# Mutating a minibinder against a Piscirickettsia TnpR family protein

The target is an IS1096 element passenger TnpR family protein from Piscirickettsia salmonis. The binding site is mostly loops, with a short stretch of strand, and mixes acidic side chains with hydrophobic ones.

Target sequence: MSDKIFTITLSCGGAKKKCEIESNYTLHHLCTFVLDCFEFENDHLHEFYLSKSGQPYSNSNIKIPDEATKLSDIFPRDDKHKLFMLFDFGDSWVFTINKSRKKTAHDKNVDYPCVIEEKGENPGQYPDYEDESEY

The starting binder, with 80 residues and four helices: MLEERKRIILEKIEELLAEARKNGDEELVKMVEELLEILERGPPRKSFLRKIEKEVVVLAERFGVDVKEFKEELREIIKQ

In silico complex, binder last:
């Protein structure tokens, strides 16, 4: 039974996705959802971290290796840290995961998580490489 | 070319995995095991393999493995 619905804005590059997600959603499932929203293949490593700046690989970042962690365990925050997901340690894609303060009651007619608003164009995970030979 | 490149990357991942196990770093072991599965199931594409190579280097660097030697071994094999 889900408790609350969080309104989360996902960002990468110039693209933003406003989503409604159950507060008990885990980081494990969130990784898949984020990549699906941006049409990325889940074919590289990732990690979640808390940061003031969002810079990946910073020693000041607080890594969250236990992906059974729920969004309700992470938000709200009063320490100026935001949640980020680093994906693909080769190209270092950084997804920003921001929770709004909006309160939304759970709607039994909605399949959560869902995207309720999109802005901007998705970045290309493999822009110039999709035409490469596969020998 | 791609099969040989994949085989070489696999060998480097296995070396990294052995080092992670020797050091008892459970989180590194899990991450390296995941990368191994990603490589084995991934598409036979140059762009995919190039990203995996970079990820192997980043992991080696994060965990204190000699990154310079690791990079040089990859470059020499790729040139062949």
């Amino acid at each position: 039974m889900s408790d609350k619905i969080f309104t989360i804005t996902l960002s990468c590059g110039g693209a933003k996705k406003k989503c409604e997600i159950e507060s008990n959603y885990t980081l494990h499932h969130l990784c898949t959802f984020v990549l699906d929203c941006f049409e990325f293949e889940n074919d590289h490593l990732h990690e979640f971290y808390l940061s003031k700046s969002g810079q990946p690989y910073s020693n000041s970042n607080i890594k969250i290796p236990d992906e059974a962690t729920k969004l309700s365990d992470i938000f709200p925050r009063d320490d100026k840290h935001k949640l980020f997901m680093l994906f693909d340690f080769g190209d270092s894609w950084v997804f920003t995961i921001n929770k709004s303060r909006k309160k939304t009651a759970h709607d039994k007619n909605v399949d959560y998580p869902c995207v309720i608003e999109e802005k901007g164009e998705n970045p290309g995970q493999y822009p110039d490489y999709e035409d490469e030979s596969e020998y | 070319m791609l099969e040989e490149r994949k085989r070489i990357i696999l060998e480097k991942i296995e070396e990294l995995l052995a080092e992670a196990r020797k050091n008892g770093d459970e989180e590194l072991v899990k991450m390296v095991e995941e990368l191994l599965e990603i490589l084995e199931r991934g598409p036979p594409r140059k762009s995919f393999l190039r990203k995996i190579e970079k990820e192997v280097v980043v992991l080696a660097e994060r965990f204190g493995v000699d990154v310079k030697e690791f990079k040089e071994e990859l470059r020499e094999i790729i040139k062949q």

Every structure and binding effect described here comes from computation, not measurement.

At the outset, binder helices 2 and 3 lie against target D43, H44, L45 and F89, with helix 3 also reaching target E47, D88, D91 and Y126. All mutations are in the binder, and each mutant is compared with the parent sequence, meaning the best design so far.

## 1. G42R

Q: What does G42R do in the loop after helix 2?

A: It is predicted to boost binding. Glycine has no lasting contact with the target, whereas arginine forms salt bridges with target E41 and D43. Pairing a positive charge with this acidic patch probably explains the gain, though binder M31 also picks up a contact with target E47. G42R joins the parent sequence.

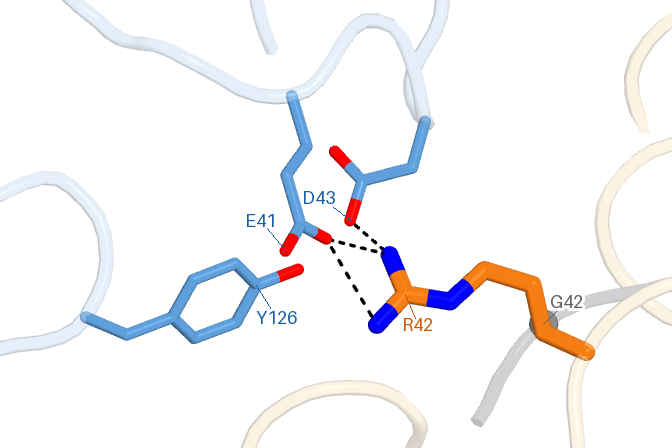
G42R, with the old residue in gray, the new one in orange and target E41, D43 and Y126 in blue. In every panel, a dashed line is a polar contact in that particular model; a bond that most other predictions lack is treated as absent in the text.

## 2. I38F and K51P

Q: How do I38F in helix 2 and K51P in helix 3 fare together?

A: Predicted affinity is far lower, and the binder cannot be placed reliably. In the parent, I38 rests on target D43 and H44, while K51 forms salt bridges with target D88 and D91. Proline removes that charge and tends to break helices, but the bulkier phenylalanine may contribute too. Neither is kept.

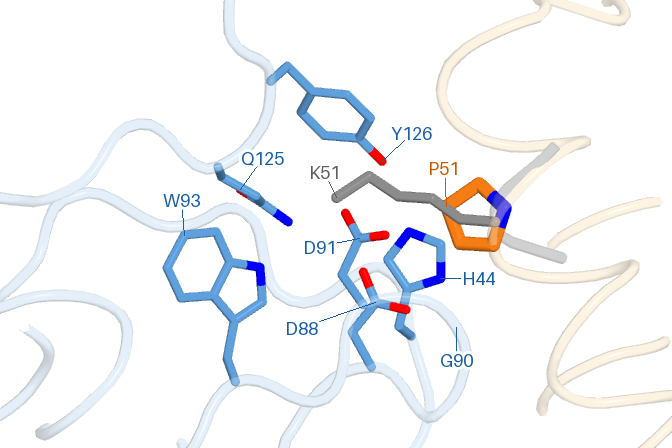
K51P overlaid on the parent's pose, near target H44, D88, D91 and Y126.

## 3. E27N and I78E

Q: What follows from E27N in helix 2 and I78E in helix 4?

A: Predicted affinity is about the same. N27 only grazes target P65, which E27 lies against, and E78 loses the isoleucine's contact with target Y135. Both contacts appear peripheral, and the parent sequence stays.

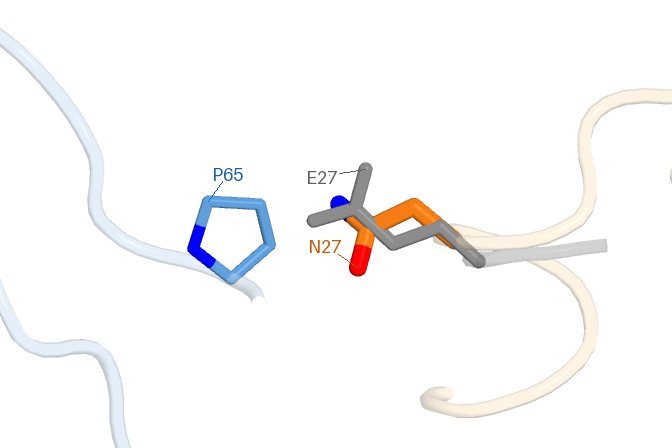
E27N beside target P65.

## 4. E53K and E55D

Q: What happens when helix 3 carries E53K and E55D?

A: The mutant is expected to be a much weaker binder, with no dependable bound structure. Binder E53 touches target Y135, while E55 hydrogen-bonds to target H44 and the backbone of target L45 and F89. Aspartate keeps the charge but may be too short to reach those partners, although the charge reversal at 53 could also matter. Both are dropped.

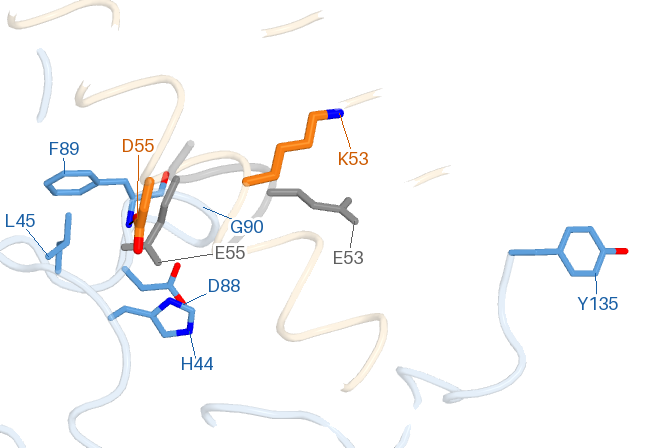
E55D and E53K with target H44, L45, F89 and Y135.

## 5. R62S

Q: How does R62S, in helix 3, affect binding?

A: The design becomes far less likely to bind, by the model, and its placement is uncertain. R62 forms a salt bridge with target E47 and leans on target F89. Short, neutral serine presumably supplies neither contact, a loss that seems to outweigh any relief of repulsion from target K63. Arginine stays.

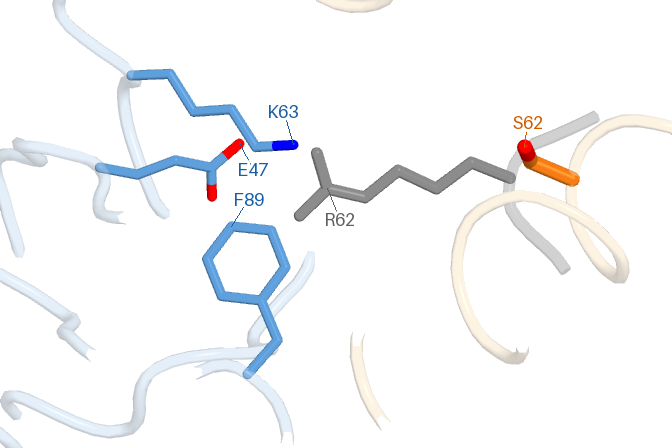
R62S superimposed on the parent's pose, with target E47, K63 and F89.

## 6. L35F and R42L

Q: What comes of pairing L35F in helix 2 with R42L in the loop?

A: The pair is predicted to diminish binding sharply. L42 still touches target D43 but gives up the salt bridges to it and target E41. F35 meets target L45 as leucine does, while binder E34 loses contact with that residue. Lost charge pairing would fit mutant 1, though the larger ring may share the blame. The parent is retained.

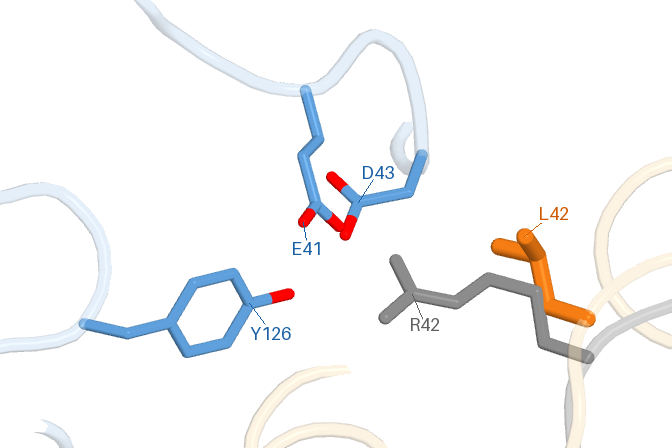
R42L near target E41, D43 and Y126.

## 7. M31Y and P44M

Q: What about M31Y in helix 2 with P44M in the loop?

A: This mutant is expected to be a stronger binder. Y31 preserves methionine's packing against target L45 and F89 and adds a hydrogen bond to target E47. Tyrosine plausibly suits this border between hydrophobic and acidic surfaces. Elsewhere, binder K54 gains a salt bridge to target D91 as K51 stops packing against it. Position 44 has no persistent contact either way, but replacing proline could alter the loop. Both mutations are carried forward.

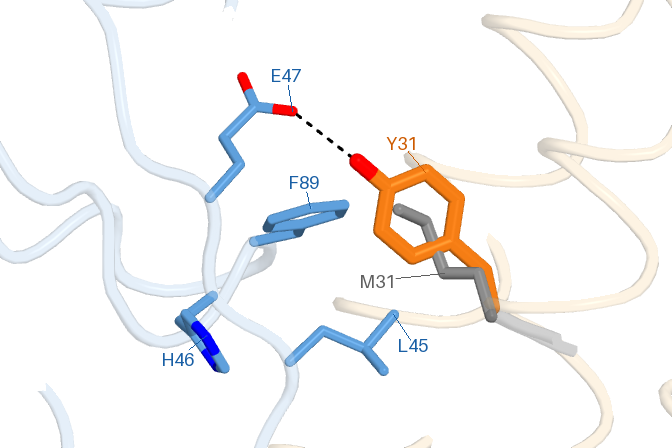
M31Y among target L45, H46, E47 and F89.

## 8. S47Y

Q: What is the effect of S47Y, early in helix 3?

A: Predicted affinity is lower. Serine touches target Y126 and hydrogen-bonds to target E132. Tyrosine spreads across target Y126, P127 and Y129 but loses those bonds, and the wider packing apparently fails to compensate. Serine remains.

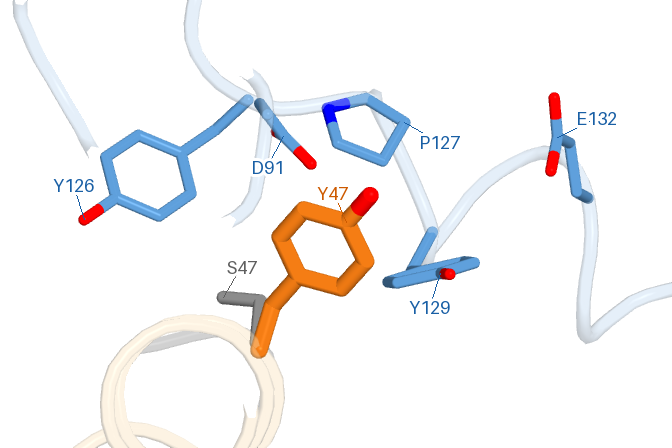
S47Y with target Y126, P127, Y129 and E132.

## 9. K51Y

Q: How does the binder respond to K51Y in helix 3?

A: It is far less likely to bind, by the model, and no convincing complex emerges. Lysine lies along target H44 and Y126, pairs with target D88 and D91, and hydrogen-bonds to the backbone of target Q125. This lone mutation suggests that an uncharged ring cannot stand in for a flexible, positive side chain here. K51 stays.

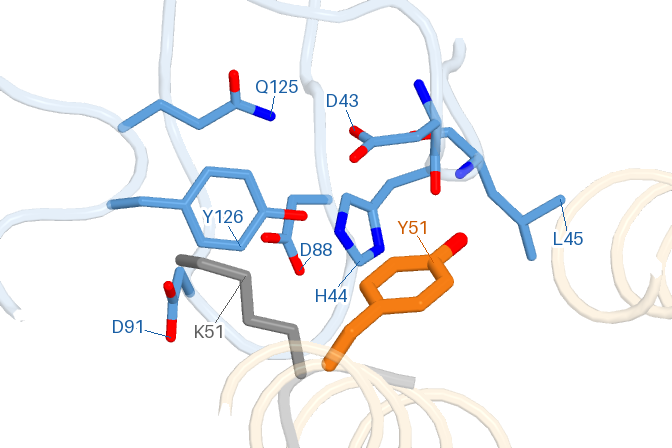
K51Y laid onto the parent's pose, near target H44, D88, D91 and Y126.

## 10. Y31R and E55M

Q: Where do Y31R in helix 2 and E55M in helix 3 lead?

A: They are predicted to diminish binding greatly, leaving no trustworthy pose. Methionine cannot reproduce glutamate's hydrogen bonds to target H44 and the nearby backbone, and arginine may fit target L45 and F89 less well than tyrosine. Either could be responsible, and both are discarded.

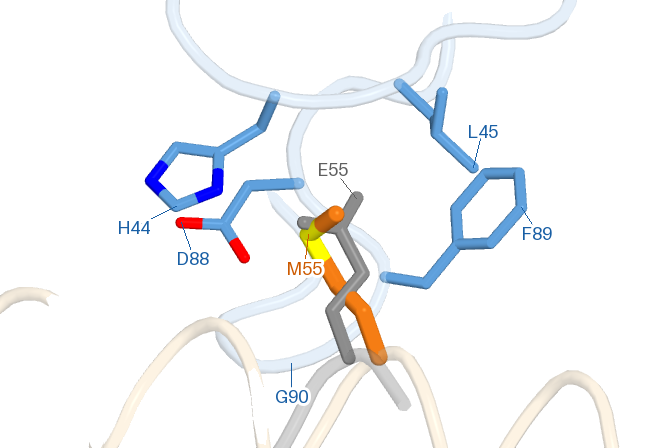
E55M with target H44, L45, D88 and F89.

## 11. E27L and E55R

Q: What if two glutamates change, through E27L and E55R?

A: Predicted affinity is much lower, and the bound arrangement is unresolved. In the current parent, E27 sits near target E47 and forms a salt bridge with target K63, which leucine cannot do. R55 might seem a match for target D88, but it is larger than glutamate and donates hydrogen bonds where glutamate accepts them. Neither mutation is adopted.

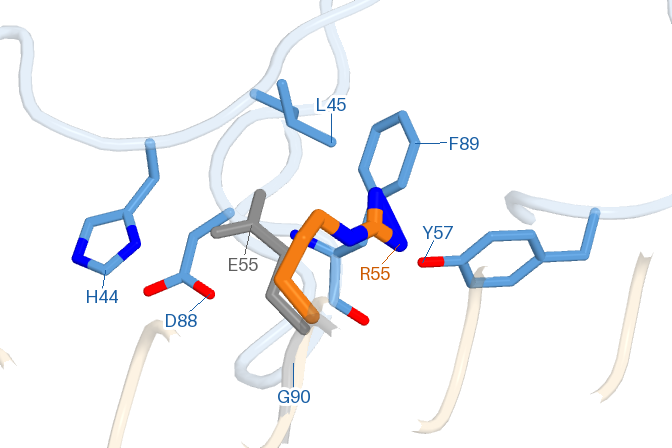
E55R overlaid on the parent's pose, with target H44, L45, D88 and F89.

## 12. S47A and E55S

Q: How do S47A and E55S play out in helix 3?

A: The result is expected to be a much weaker binder. S55 hydrogen-bonds to the backbone of target G90, in place of glutamate's network with target H44, L45 and F89. A47 still touches target Y126 but no longer bonds to target E132, and binder F48 leaves target D43. New packing, including binder V58 against target Y57, seems unable to offset these losses. The parent stands.

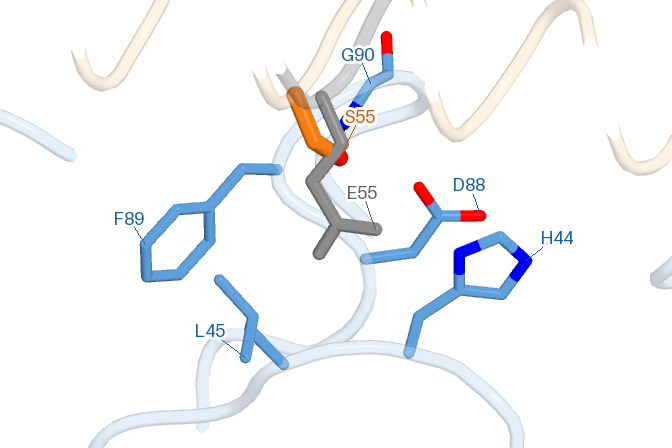
E55S beside target H44, L45, F89 and G90.

## 13. K46L and F48R

Q: What do K46L and F48R do at the start of helix 3?

A: Together they are predicted to boost binding. R48 trades phenylalanine's packing against target D43 and H44 for salt bridges with target E41 and D43. Binder R45 also engages target E41 and Y126, while I52 eases away from target H44. K46 only brushes target E132 and E134, and L46 has no regular partner. Charge matching is the likeliest explanation, though neither mutation is tested alone. Both enter the parent sequence.

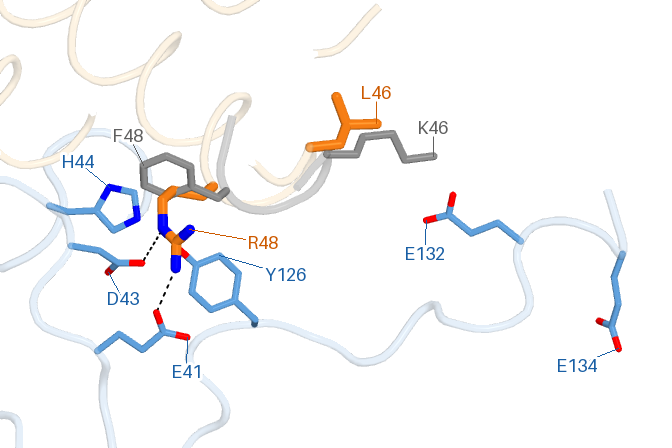
F48R and K46L with target E41, D43, H44, E132 and E134.

## 14. I38S and L59I

Q: What results from I38S in helix 2 plus L59I in helix 3?

A: By the model, the mutant is far less likely to bind, and it has no reliable position on the target. I38 covers target D43 and H44, and L59 sits against target L45 and F89. Serine offers less packing surface and isoleucine branches closer to the backbone, so either might spoil the fit. Neither is retained.

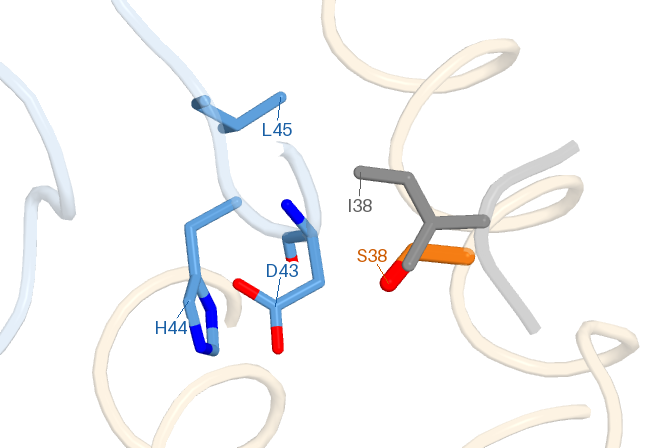
I38S superimposed on the parent's pose, by target D43, H44 and L45.

## 15. R45L and I52Y

Q: How does the loop mutation R45L combine with I52Y in helix 3?

A: Predicted affinity is far lower. L45 in the binder loses arginine's salt bridge to target E41 and its contact with target Y126. Y52 packs against target H44, which isoleucine hardly reaches, and hydrogen-bonds to the backbone of target D43. The lost charge may outweigh these additions, or tyrosine may carry a cost of its own. The parent is unchanged.

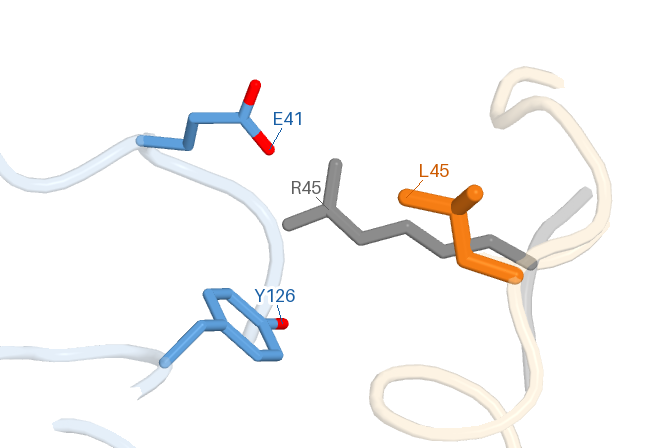
R45L near target E41 and Y126.

## 16. F70L

Q: What does F70L do in helix 4?

A: The mutant is about as likely to bind as its parent, by the model. Neither side chain has sustained contact with the target, and a new contact between binder R62 and target Y57 brings no evident benefit. F70 stays.

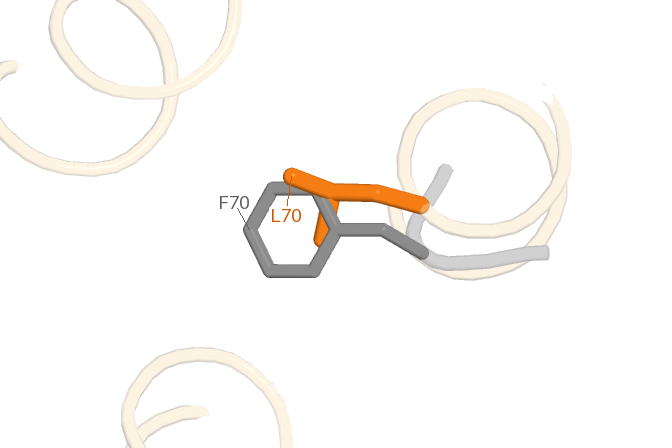
F70L, with no target residue close enough to draw.

## 17. K51L and E55H

Q: What happens with K51L and E55H together in helix 3?

A: They are predicted to diminish binding severely, and the complex cannot be modelled with confidence. Leucine cannot form lysine's salt bridges to target D88 and D91, and histidine probably cannot copy glutamate's hydrogen bonding to target H44, L45 and F89. Their separate costs are unknown, and both are set aside.

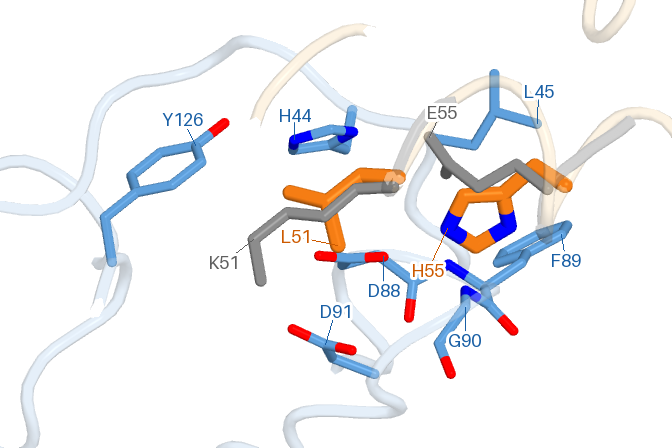
E55H and K51L laid onto the parent's pose, with target H44, D88, F89 and D91.

## 18. L59W

Q: How does L59W fare in helix 3?

A: This mutant is expected to be a far weaker binder, with no clear docking position. Leucine nestles against target L45 and F89. Tryptophan is also hydrophobic but much larger, which suggests that shape matters here, a reading compatible with mutant 14. Leucine is kept.

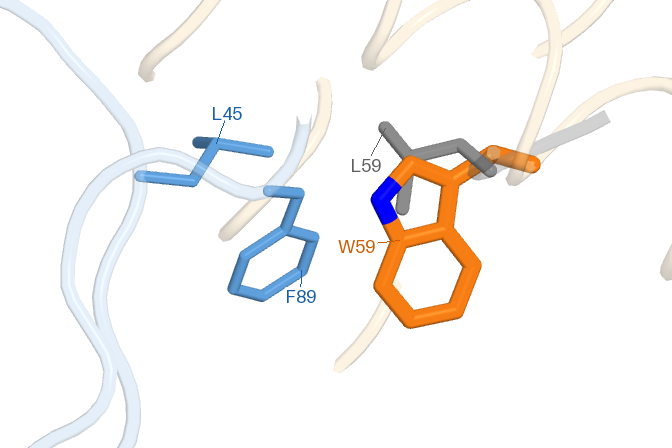
L59W overlaid on the parent's pose, beside target L45 and F89.

## 19. K22A

Q: What is the effect of K22A in helix 1?

A: Predicted affinity is essentially unchanged, probably because neither lysine nor alanine keeps up any contact with the target. The mutation is not carried forward.

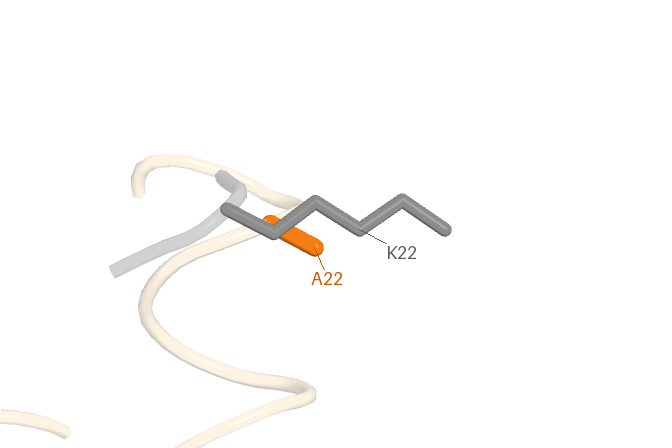
K22A, with no target residue near enough to show.

## What this target wants from a binder

The best design is mutant 13, which carries M31Y, G42R, P44M, K46L and F48R. Its interface is modelled with confidence, and its predicted affinity is far higher than the starting binder's.

Final sequence: MLEERKRIILEKIEELLAEARKNGDEELVKYVEELLEILERRPMRLSRLRKIEKEVVVLAERFGVDVKEFKEELREIIKQ

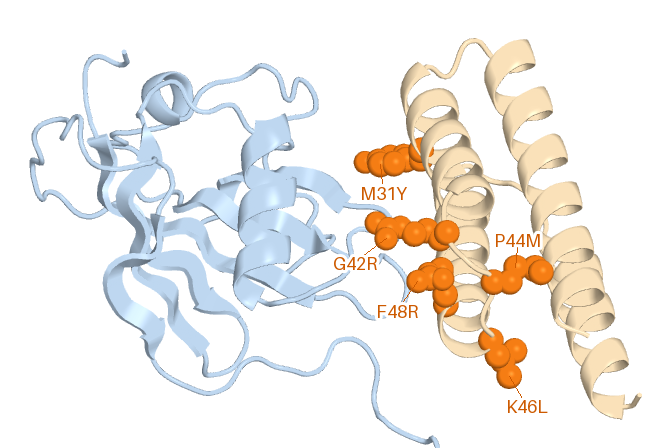
The final complex, with the target in pale blue, the binder in pale orange and side chains that differ from the start as orange spheres.

The predictions favor a set of charged anchors on binder helix 3: lysine at 51 for target D88 and D91, arginine at 62 for target E47, and glutamate at 55 for target H44 and the backbone of target L45 and F89. Single mutations support K51 and R62. Every mutant lacking E55 has far lower predicted affinity, although each carries a second change.

Around target L45 and F89, they favor closely fitting hydrophobic side chains: leucine at binder positions 35 and 59, and tyrosine at 31, which also bonds to target E47. Isoleucine at 38 covers neighboring target D43 and H44. Facing the acidic target loop from E41 to D43, they favor arginines at binder positions 42, 45 and 48. In the final design, R45 and R48 make the salt bridges, while R42 hydrogen-bonds to the backbone of target N42.

The predictions argue against removing these charges or placing large rings at binder positions 47, 51 and 59, and they show little to gain from the mutations tried away from the center of the interface.